# Nanobody design against a DUF7668 domain-containing protein

The target is a DUF7668 domain-containing protein from Micrococcales.

Target sequence: MNVIRPPEGEEEGPIPLAWRPTLTAIVDSLVRRDPVVAQHLQDVERVSDAVRDQCVEALAAYGDIEFVRLPKSSWDSSVCQKWGDYWRCYIDLWTAQEGRSDLVLEVTARVTPNGFRFAVGSAYVP

Starting nanobody, numbered sequentially rather than by an antibody scheme: QVQLVESGGGLVQAGGSLRLSCAASGSISSSAVMGWYRQAPGKQRELVAAIDGDGSTDYADSVKGRFTLSRDNAKNTVYLQMNSLKPEDTAVYYCNVLDYDDYWGQGTQVTVSS

Predicted structure:
């Protein structure tokens, strides 16, 4: 399969460019508190109400701070790690008041014949 | 809707080079990731190279070291320099924004003869 993916033999590295538009859209959907996360994104697995609520609650509980659409600078620190047949992406979330927060969003990426499929996991402070 | 027009394809012998252009008719966000895809007959379309607004690039393994993607923001154009071409690079090449775009242009045919 000839897709853009993290380099073979590396267990951890930067988020590939090919994944960034989808990951940005997921974060933006959570920041906006969309009732259905990333509803029109065909490469994102349906996000259950339980997962959505966990993520939104984690953002809200972080403090009296406004989370923002993911800026390009998040990609300087966000990483993905290989876990057998898939990758776990740890996306650094950003705020208007403080810049980069301690909160990360975990999303998994699985290879498909035509690209990747993404599943939203959870938001937390590592 | 931004329109993207591919050009620069043609017939070339193995080992040769071609430079593809992708001209945009409207503004593209500085955060947008642009890509070149290719589709050979009977195969699925595949992404081979991607570039962001700052010029950072990623490549599929099959083209890494042979293809170079660059961006001229003033001309709203991305270029794919293809060197050391192989018959297996034969395909219609398309450019697009890496997003949920269901619309594709006509592409530009690249044919590499042995």
């Amino acid at each position: 399969m000839n897709v853009i993916r993290p380099p073979e033999g590396e267990e951890e590295g930067p988020i590939p460019l090919a994944w960034r538009p989808t990951l940005t859209a997921i974060v933006d959907s959570l920041v906006r508190r969309d009732p259905v996360v990333a509803q029109h994104l065909q490469d994102v697995e349906r996000v259950s109400d339980a997962v959505r609520d966990q993520c939104v609650e984690a953002l809200a509980a972080y403090g009296d701070i406004e989370f923002v659409r993911l800026p390009k600078s998040s990609w300087d620190s966000s990483v993905c790690q290989k876990w057998g047949d898939y990758w776990r992406c740890y996306i650094d979330l950003w705020t208007a008041q403080e810049g980069r927060s301690d909160l990360v969003l975990e999303v998994t990426a699985r290879v498909t014949p035509n690209g990747f499929r993404f599943a939203v996991g959870s938001a937390y402070v590592p | 809707q931004v329109q993207l027009v591919e050009s620069g394809g043609g017939l070339v012998q193995a080992g040769g080079s071609l430079r593809l252009s992708c001209a945009a008719s409207g503004s593209i966000s500085s955060s947008a990731v642009m890509g070149w895809y290719r589709q050979a007959p009977g195969k699925q379309r595949e992404l081979v190279a991607a570039i962001d607004g700052d010029g950072s690039t990623d490549y599929a393994d099959s083209v890494k070291g042979r293809f170079t993607l660059s961006r001229d923001n003033a001309k709203n154009t991305v270029y794919l320099q293809m060197n050391s071409l192989k018959p297996e690079d034969t395909a219609v090449y398309y450019c697009n924004v890496l997003d949920y775009d269901d619309y594709w242009g006509q592409g530009t045919q690249v044919t590499v003869s042995s």

The structures and binding effects described here are computed predictions, best read as plausible guesses rather than measurements.

## 1. D54V

Asp54, in the nanobody's CDR2, lies against target Lys72 and forms a salt bridge with it. Replacing it with valine gives a poorer predicted binder than the starting design, which remains the incumbent. The variant cannot be placed on the target with confidence. Valine has no charge to offer the lysine, so loss of the salt bridge is the likely cause.

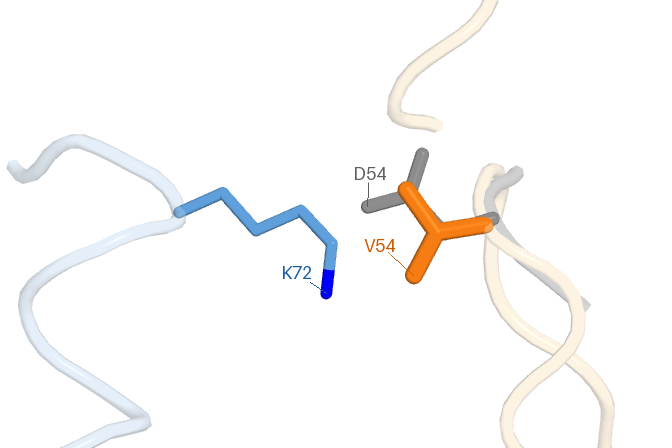
D54V overlaid on the earlier pose near Lys72, with the old side chain gray, the new one orange and target residues blue. The close-ups each come from a single predicted structure, whose polar contacts are dashed; some don't hold up in repeat predictions, and the text doesn't count them.

## 2. I51M and L98I

Two changes come together: CDR2 Ile51 only grazes target Leu17, while CDR3 Leu98 rests on Ala18 and Pro21 of the same target helix. The variant is a much poorer predicted binder and is dropped. No reliable pose emerges. Both changes keep hydrophobic character, so side-chain shape may be at fault, but their effects cannot be separated.

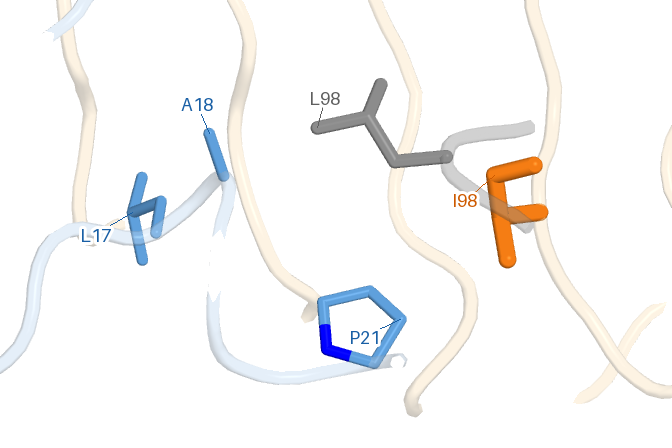
L98I superimposed on the earlier pose, with target Leu17, Ala18 and Pro21.

## 3. D52W

CDR2 Asp52 touches target Leu17 and, like its neighbor Asp54, pairs with target Lys72. With tryptophan here, the nanobody is a far poorer predicted binder, and the incumbent stays. Its placement becomes uncertain. The change removes a negative charge and adds a bulky ring beside the target helix, and either could be responsible.

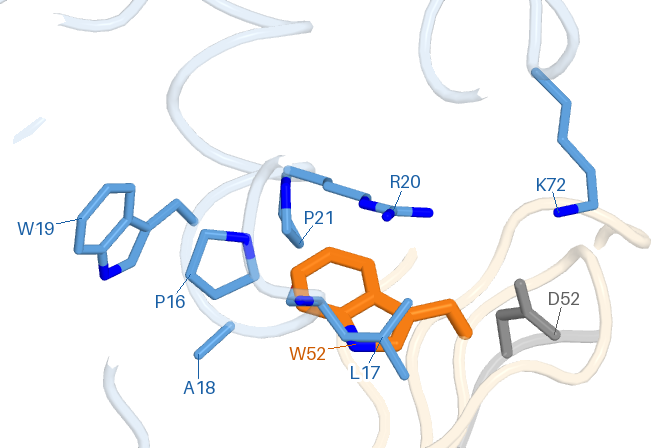
D52W overlaid on the earlier pose, among target residues including Leu17, Arg20, Pro21 and Lys72.

## 4. D52T and S56Y

This variant puts threonine in place of Asp52, the partner of target Leu17 and Lys72, and tyrosine in place of CDR2 Ser56, which brushes Leu17. It too is a much poorer predicted binder and is set aside, having no trustworthy pose. Threonine is small, which hints that position 52 needs its charge, although the new tyrosine could equally be the problem.

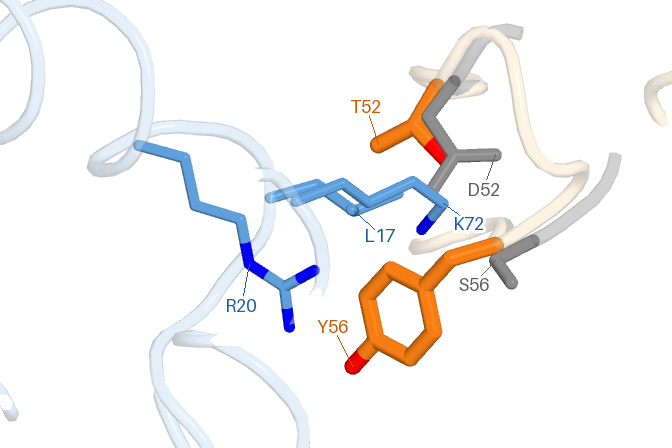
D52T and S56Y superimposed on the earlier pose, with target Leu17, Arg20 and Lys72.

## 5. L98N

CDR3 Leu98, which sits against target Ala18 and Pro21, becomes asparagine. The result is a better predicted binder and the new incumbent.

Asn98 keeps the Pro21 contact and hydrogen-bonds to the target's Ala18 backbone and Thr22. The pose shifts: nanobody Val33 reaches target Leu17, and nanobody Tyr100 meets target Ala25 and hydrogen-bonds to Arg69. Framework Glu46 and Ser62 let go of target Asn2, and CDR2 Asp52 eases away from Leu17. An amide of roughly leucine's size probably suits this spot because it can cover the proline while also engaging the helix's polar groups.

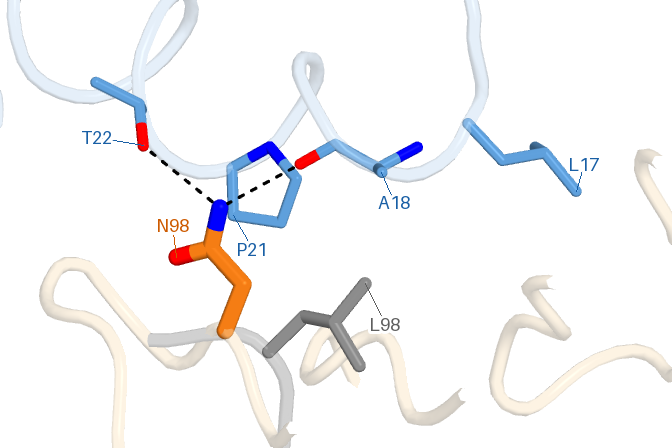
L98N beside target Leu17, Ala18, Pro21 and Thr22.

## 6. A50I

Ala50 in CDR2 makes only slight contact with target Leu17 and Ala18. Isoleucine at this position yields a far poorer predicted binder, so the incumbent stands. The variant has no dependable pose. A light contact need not mean spare room, and the larger, branched side chain may keep the nanobody from seating against the helix.

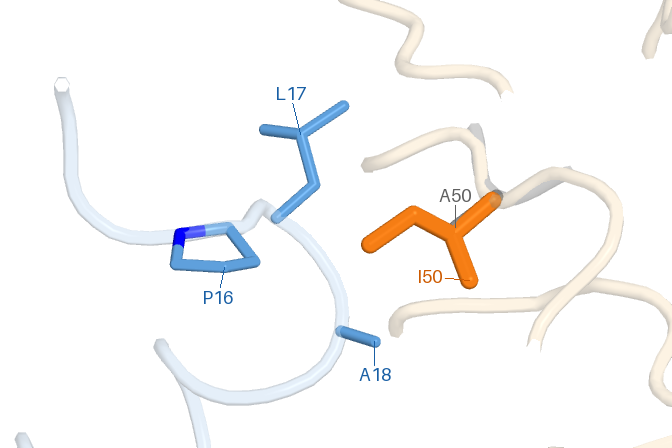
A50I overlaid on the earlier pose, with target Pro16, Leu17 and Ala18.

## 7. S31V and D52N

CDR1 Ser31 skims target Pro21, and CDR2 Asp52 now only skims target Leu17. Changing them to valine and asparagine makes a much poorer predicted binder, which is not kept. Again the pose is uncertain, and those faint contacts do not explain the drop. Every replacement tried for Asp52 removes its charge and fares badly, but here the valine may share the blame.

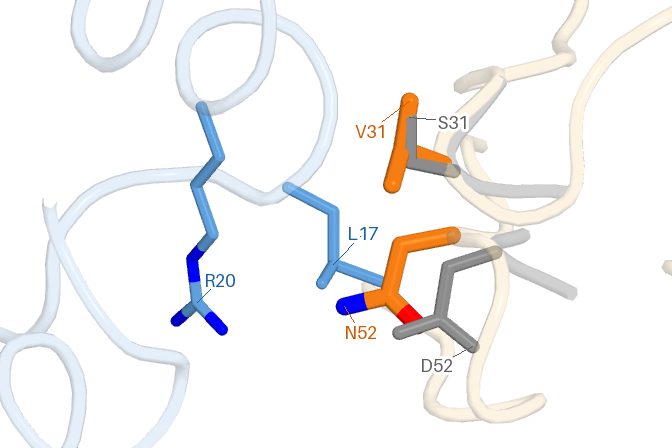
S31V and D52N superimposed on the earlier pose, with target Leu17 and Arg20.

## 8. Y100E

CDR3 Tyr100 leans on target Ala25 and hydrogen-bonds to target Arg69. The glutamate variant is a better predicted binder and takes over as incumbent.

Glu100 still touches Ala25, hydrogen-bonds to target His40, and uses its backbone to hydrogen-bond to target Thr22. With a histidine and an arginine nearby, a flexible acidic side chain is a plausible match, and the aromatic ring appears dispensable.

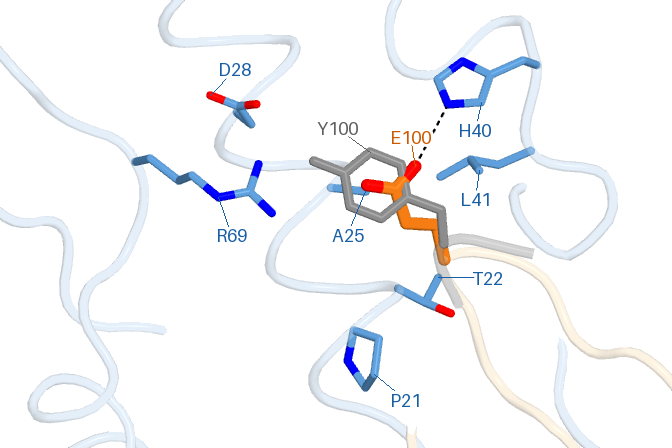
Y100E among target residues including Thr22, Ala25, His40 and Arg69.

## 9. E100L

Leucine replaces the nanobody's Glu100, which contacts target Thr22, Ala25 and His40. This is a far poorer predicted binder, and glutamate is retained.

Leu100 makes only glancing contact with target Thr22, Ala25, Leu41 and Asp43. Nearby, nanobody Asp102 loses its packing and backbone hydrogen bond with Asp43. Tyrosine and glutamate can both hydrogen-bond through their side chains, whereas leucine cannot, so a polar tip here probably helps hold the rest of CDR3 in place.

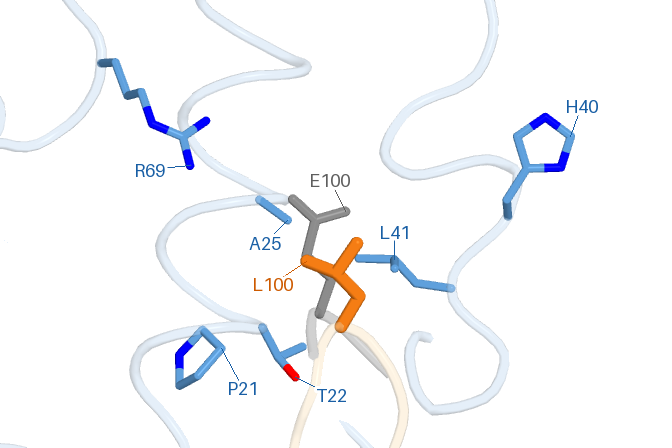
E100L with target residues including Thr22, Ala25, His40 and Leu41.

## 10. N98L

Nanobody Asn98, which covers target Pro21 and hydrogen-bonds to Ala18 and Thr22, reverts to leucine. The reversion produces a much poorer predicted binder, so asparagine stays.

Leu98 keeps only the Pro21 contact. The loss spreads along CDR3: Glu100 gives up its contacts with target Thr22 and Ala25, and Asp101 comes off target Leu41. Asparagine has now outperformed leucine in two backgrounds, suggesting that its hydrogen bonds anchor the loop.

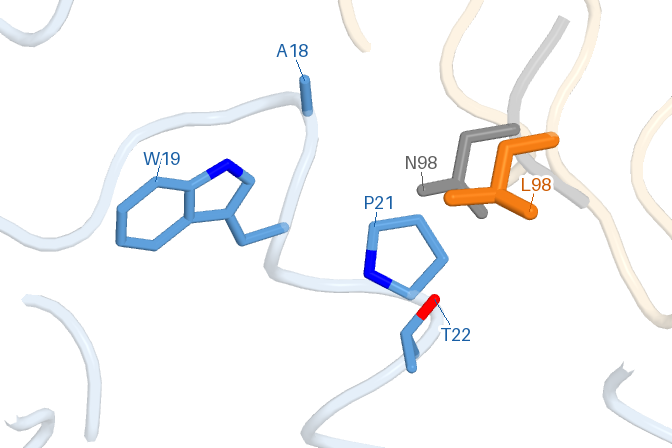
N98L beside target Ala18, Trp19, Pro21 and Thr22.

## 11. D58F

CDR2 Asp58 lies against target Ile4 and Leu17 and hydrogen-bonds to the Leu17 backbone. Phenylalanine in its place makes a far poorer predicted binder, leaving the incumbent unchanged.

The nanobody adopts a different pose, with Phe58 against target Ile4 and Ala18. Despite the hydrophobic neighbors, the aspartate's main job seems to be accepting a hydrogen bond from the backbone at the start of the helix, which a phenyl ring cannot replace.

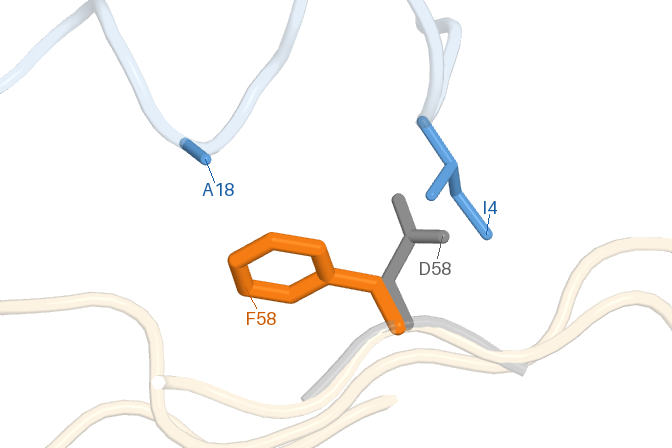
D58F with target Ile4 and Ala18, the earlier binder overlaid on the new pose.

## 12. D102N

CDR3 Asp102 touches target Asp43 and makes a backbone hydrogen bond to it, bringing two negative charges close together. Asparagine here gives a better predicted binder, which becomes the incumbent.

Asn102 hydrogen-bonds to Asp43, although nanobody Asp101 loses a hydrogen bond to that residue's backbone. The gain probably comes from removing repulsion while keeping nearly the same shape, with an amide that can donate to the target's carboxylate.

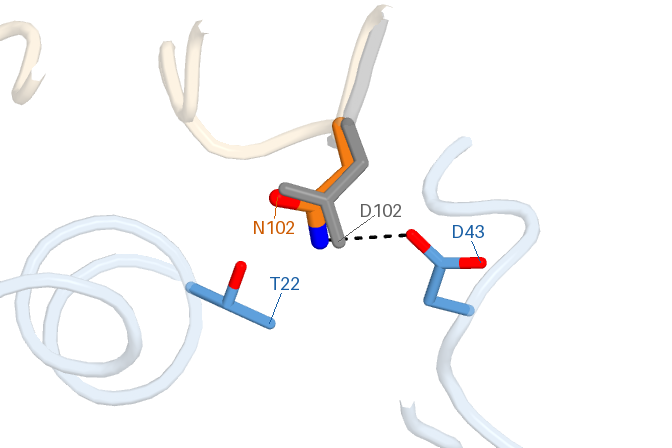
D102N with target Thr22 and Asp43.

## 13. S56R

CDR2 Ser56, in marginal contact with target Leu17, becomes arginine. The variant is neither a clearly better nor a clearly poorer predicted binder, and serine is kept. Arg56 likewise only brushes Leu17. The position seems peripheral enough to accommodate a long, charged side chain without benefiting from it.

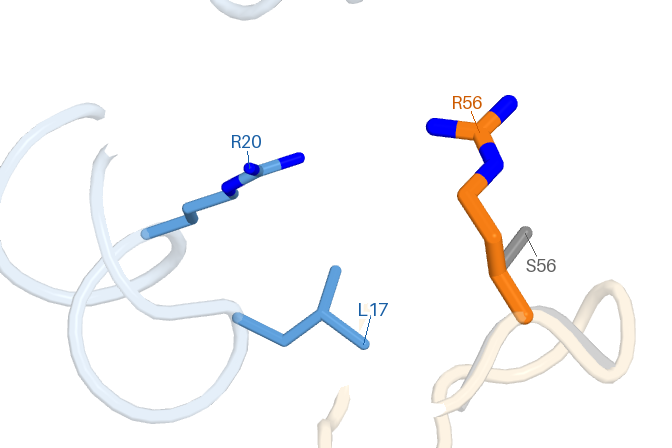
S56R near target Leu17 and Arg20.

## 14. S31D and D101N

CDR1 Ser31 grazes target Pro21. CDR3 Asp101 rests on target Leu41 and hydrogen-bonds to the Gln42 backbone, close to the like charge of Asp43. With both changes, the design is a better predicted binder and replaces the incumbent.

Asp31 still only grazes Pro21. Asn101 lies against Leu41 and Gln42 and hydrogen-bonds to the backbones of target His40 and Gln42, while nanobody Glu100 regains its hydrogen bond to His40. The contacts point toward D101N, which removes another negative charge facing Asp43, but neither change is tested alone, so the credit is shared.

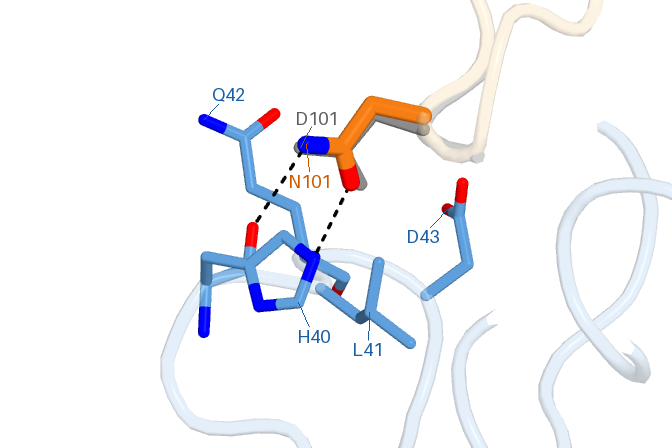
D101N against target His40, Leu41, Gln42 and Asp43.

## 15. N101F

Phenylalanine takes the place of nanobody Asn101, which touches target Leu41 and Gln42 and hydrogen-bonds to that loop's backbone. The outcome is a poorer predicted binder, and asparagine remains.

Phe101 rests only on target His40, and nanobody Glu100 loses its backbone hydrogen bond to target Thr22. Both aspartate and asparagine bond to the loop's backbone from this position, and ring packing apparently does not make up for that.

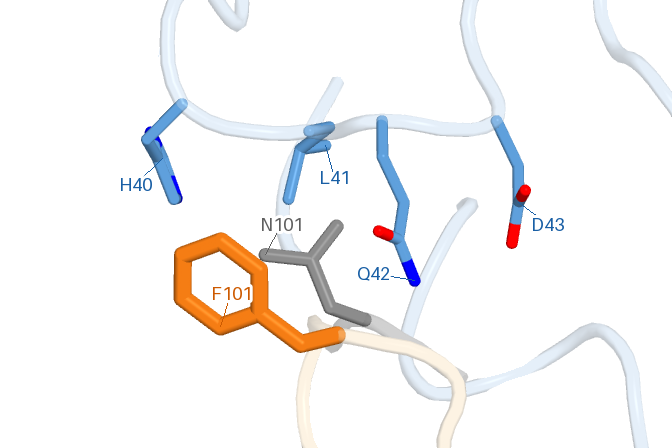
N101F next to target His40, Leu41, Gln42 and Asp43.

## 16. D31E

CDR1 Asp31, just within reach of target Pro21, is lengthened to glutamate. This makes an about equally good predicted binder, so the incumbent is retained. Glu31 has the same faint contact, consistent with a position at the edge of the interface.

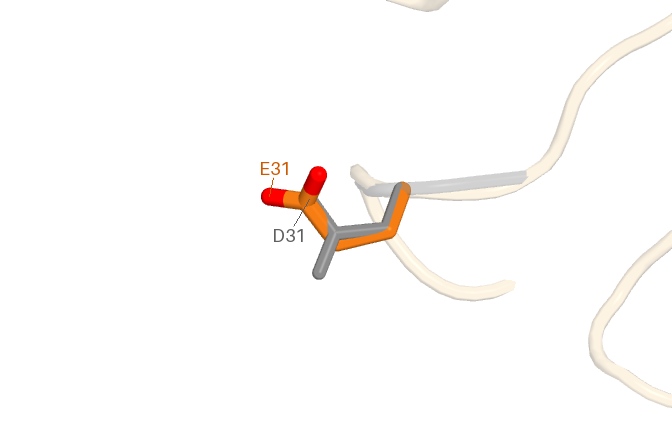
D31E, with no target residue close enough to be drawn.

## The best design and what the target wants

The best design is variant 14, which carries S31D, L98N, Y100E, D101N and D102N. It is a far better predicted binder than the start, and its interface is modelled with confidence.

Final sequence: QVQLVESGGGLVQAGGSLRLSCAASGSISSDAVMGWYRQAPGKQRELVAAIDGDGSTDYADSVKGRFTLSRDNAKNTVYLQMNSLKPEDTAVYYCNVNDENNYWGQGTQVTVSS

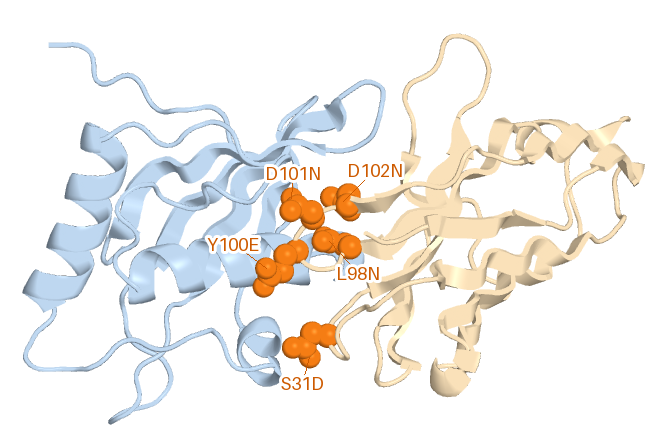
The whole final complex, with the target pale blue, the nanobody pale orange and side chains that differ from the start as orange spheres.

The predictions favor a polar CDR3 spanning the target's Leu17–Ala25 helix and His40–Asp43 loop. Position 98 does best with asparagine, which bonds to target Ala18 and Thr22. Position 100 prefers glutamate, which in the final model bonds to target His40 and forms a salt bridge with Arg69. Neutral amides suit the positions facing target Asp43, with direct evidence at 102 and only a paired change supporting 101.

In CDR2, the predictions favor keeping the aspartates: Asp52 and Asp54 pair with target Lys72, and Asp58 bonds to the target's Leu17 backbone. Position 50 appears to need a small side chain, while 31 and 56 tolerate some polar substitutions. Further packing comes from nanobody Val33 on target Leu17 and Pro21, framework Leu47 on target Ala18, and framework Tyr37, Gln44, Arg45 and Trp104 on the target's Val111–Phe116 segment, though none of these is varied.

The changes to avoid, according to the predictions, are adding bulk at position 50, removing the acids that face Lys72, placing negative charge against Asp43, and trading the hydrogen-bonding side chains at 58, 98, 100 or 101 for hydrophobic ones.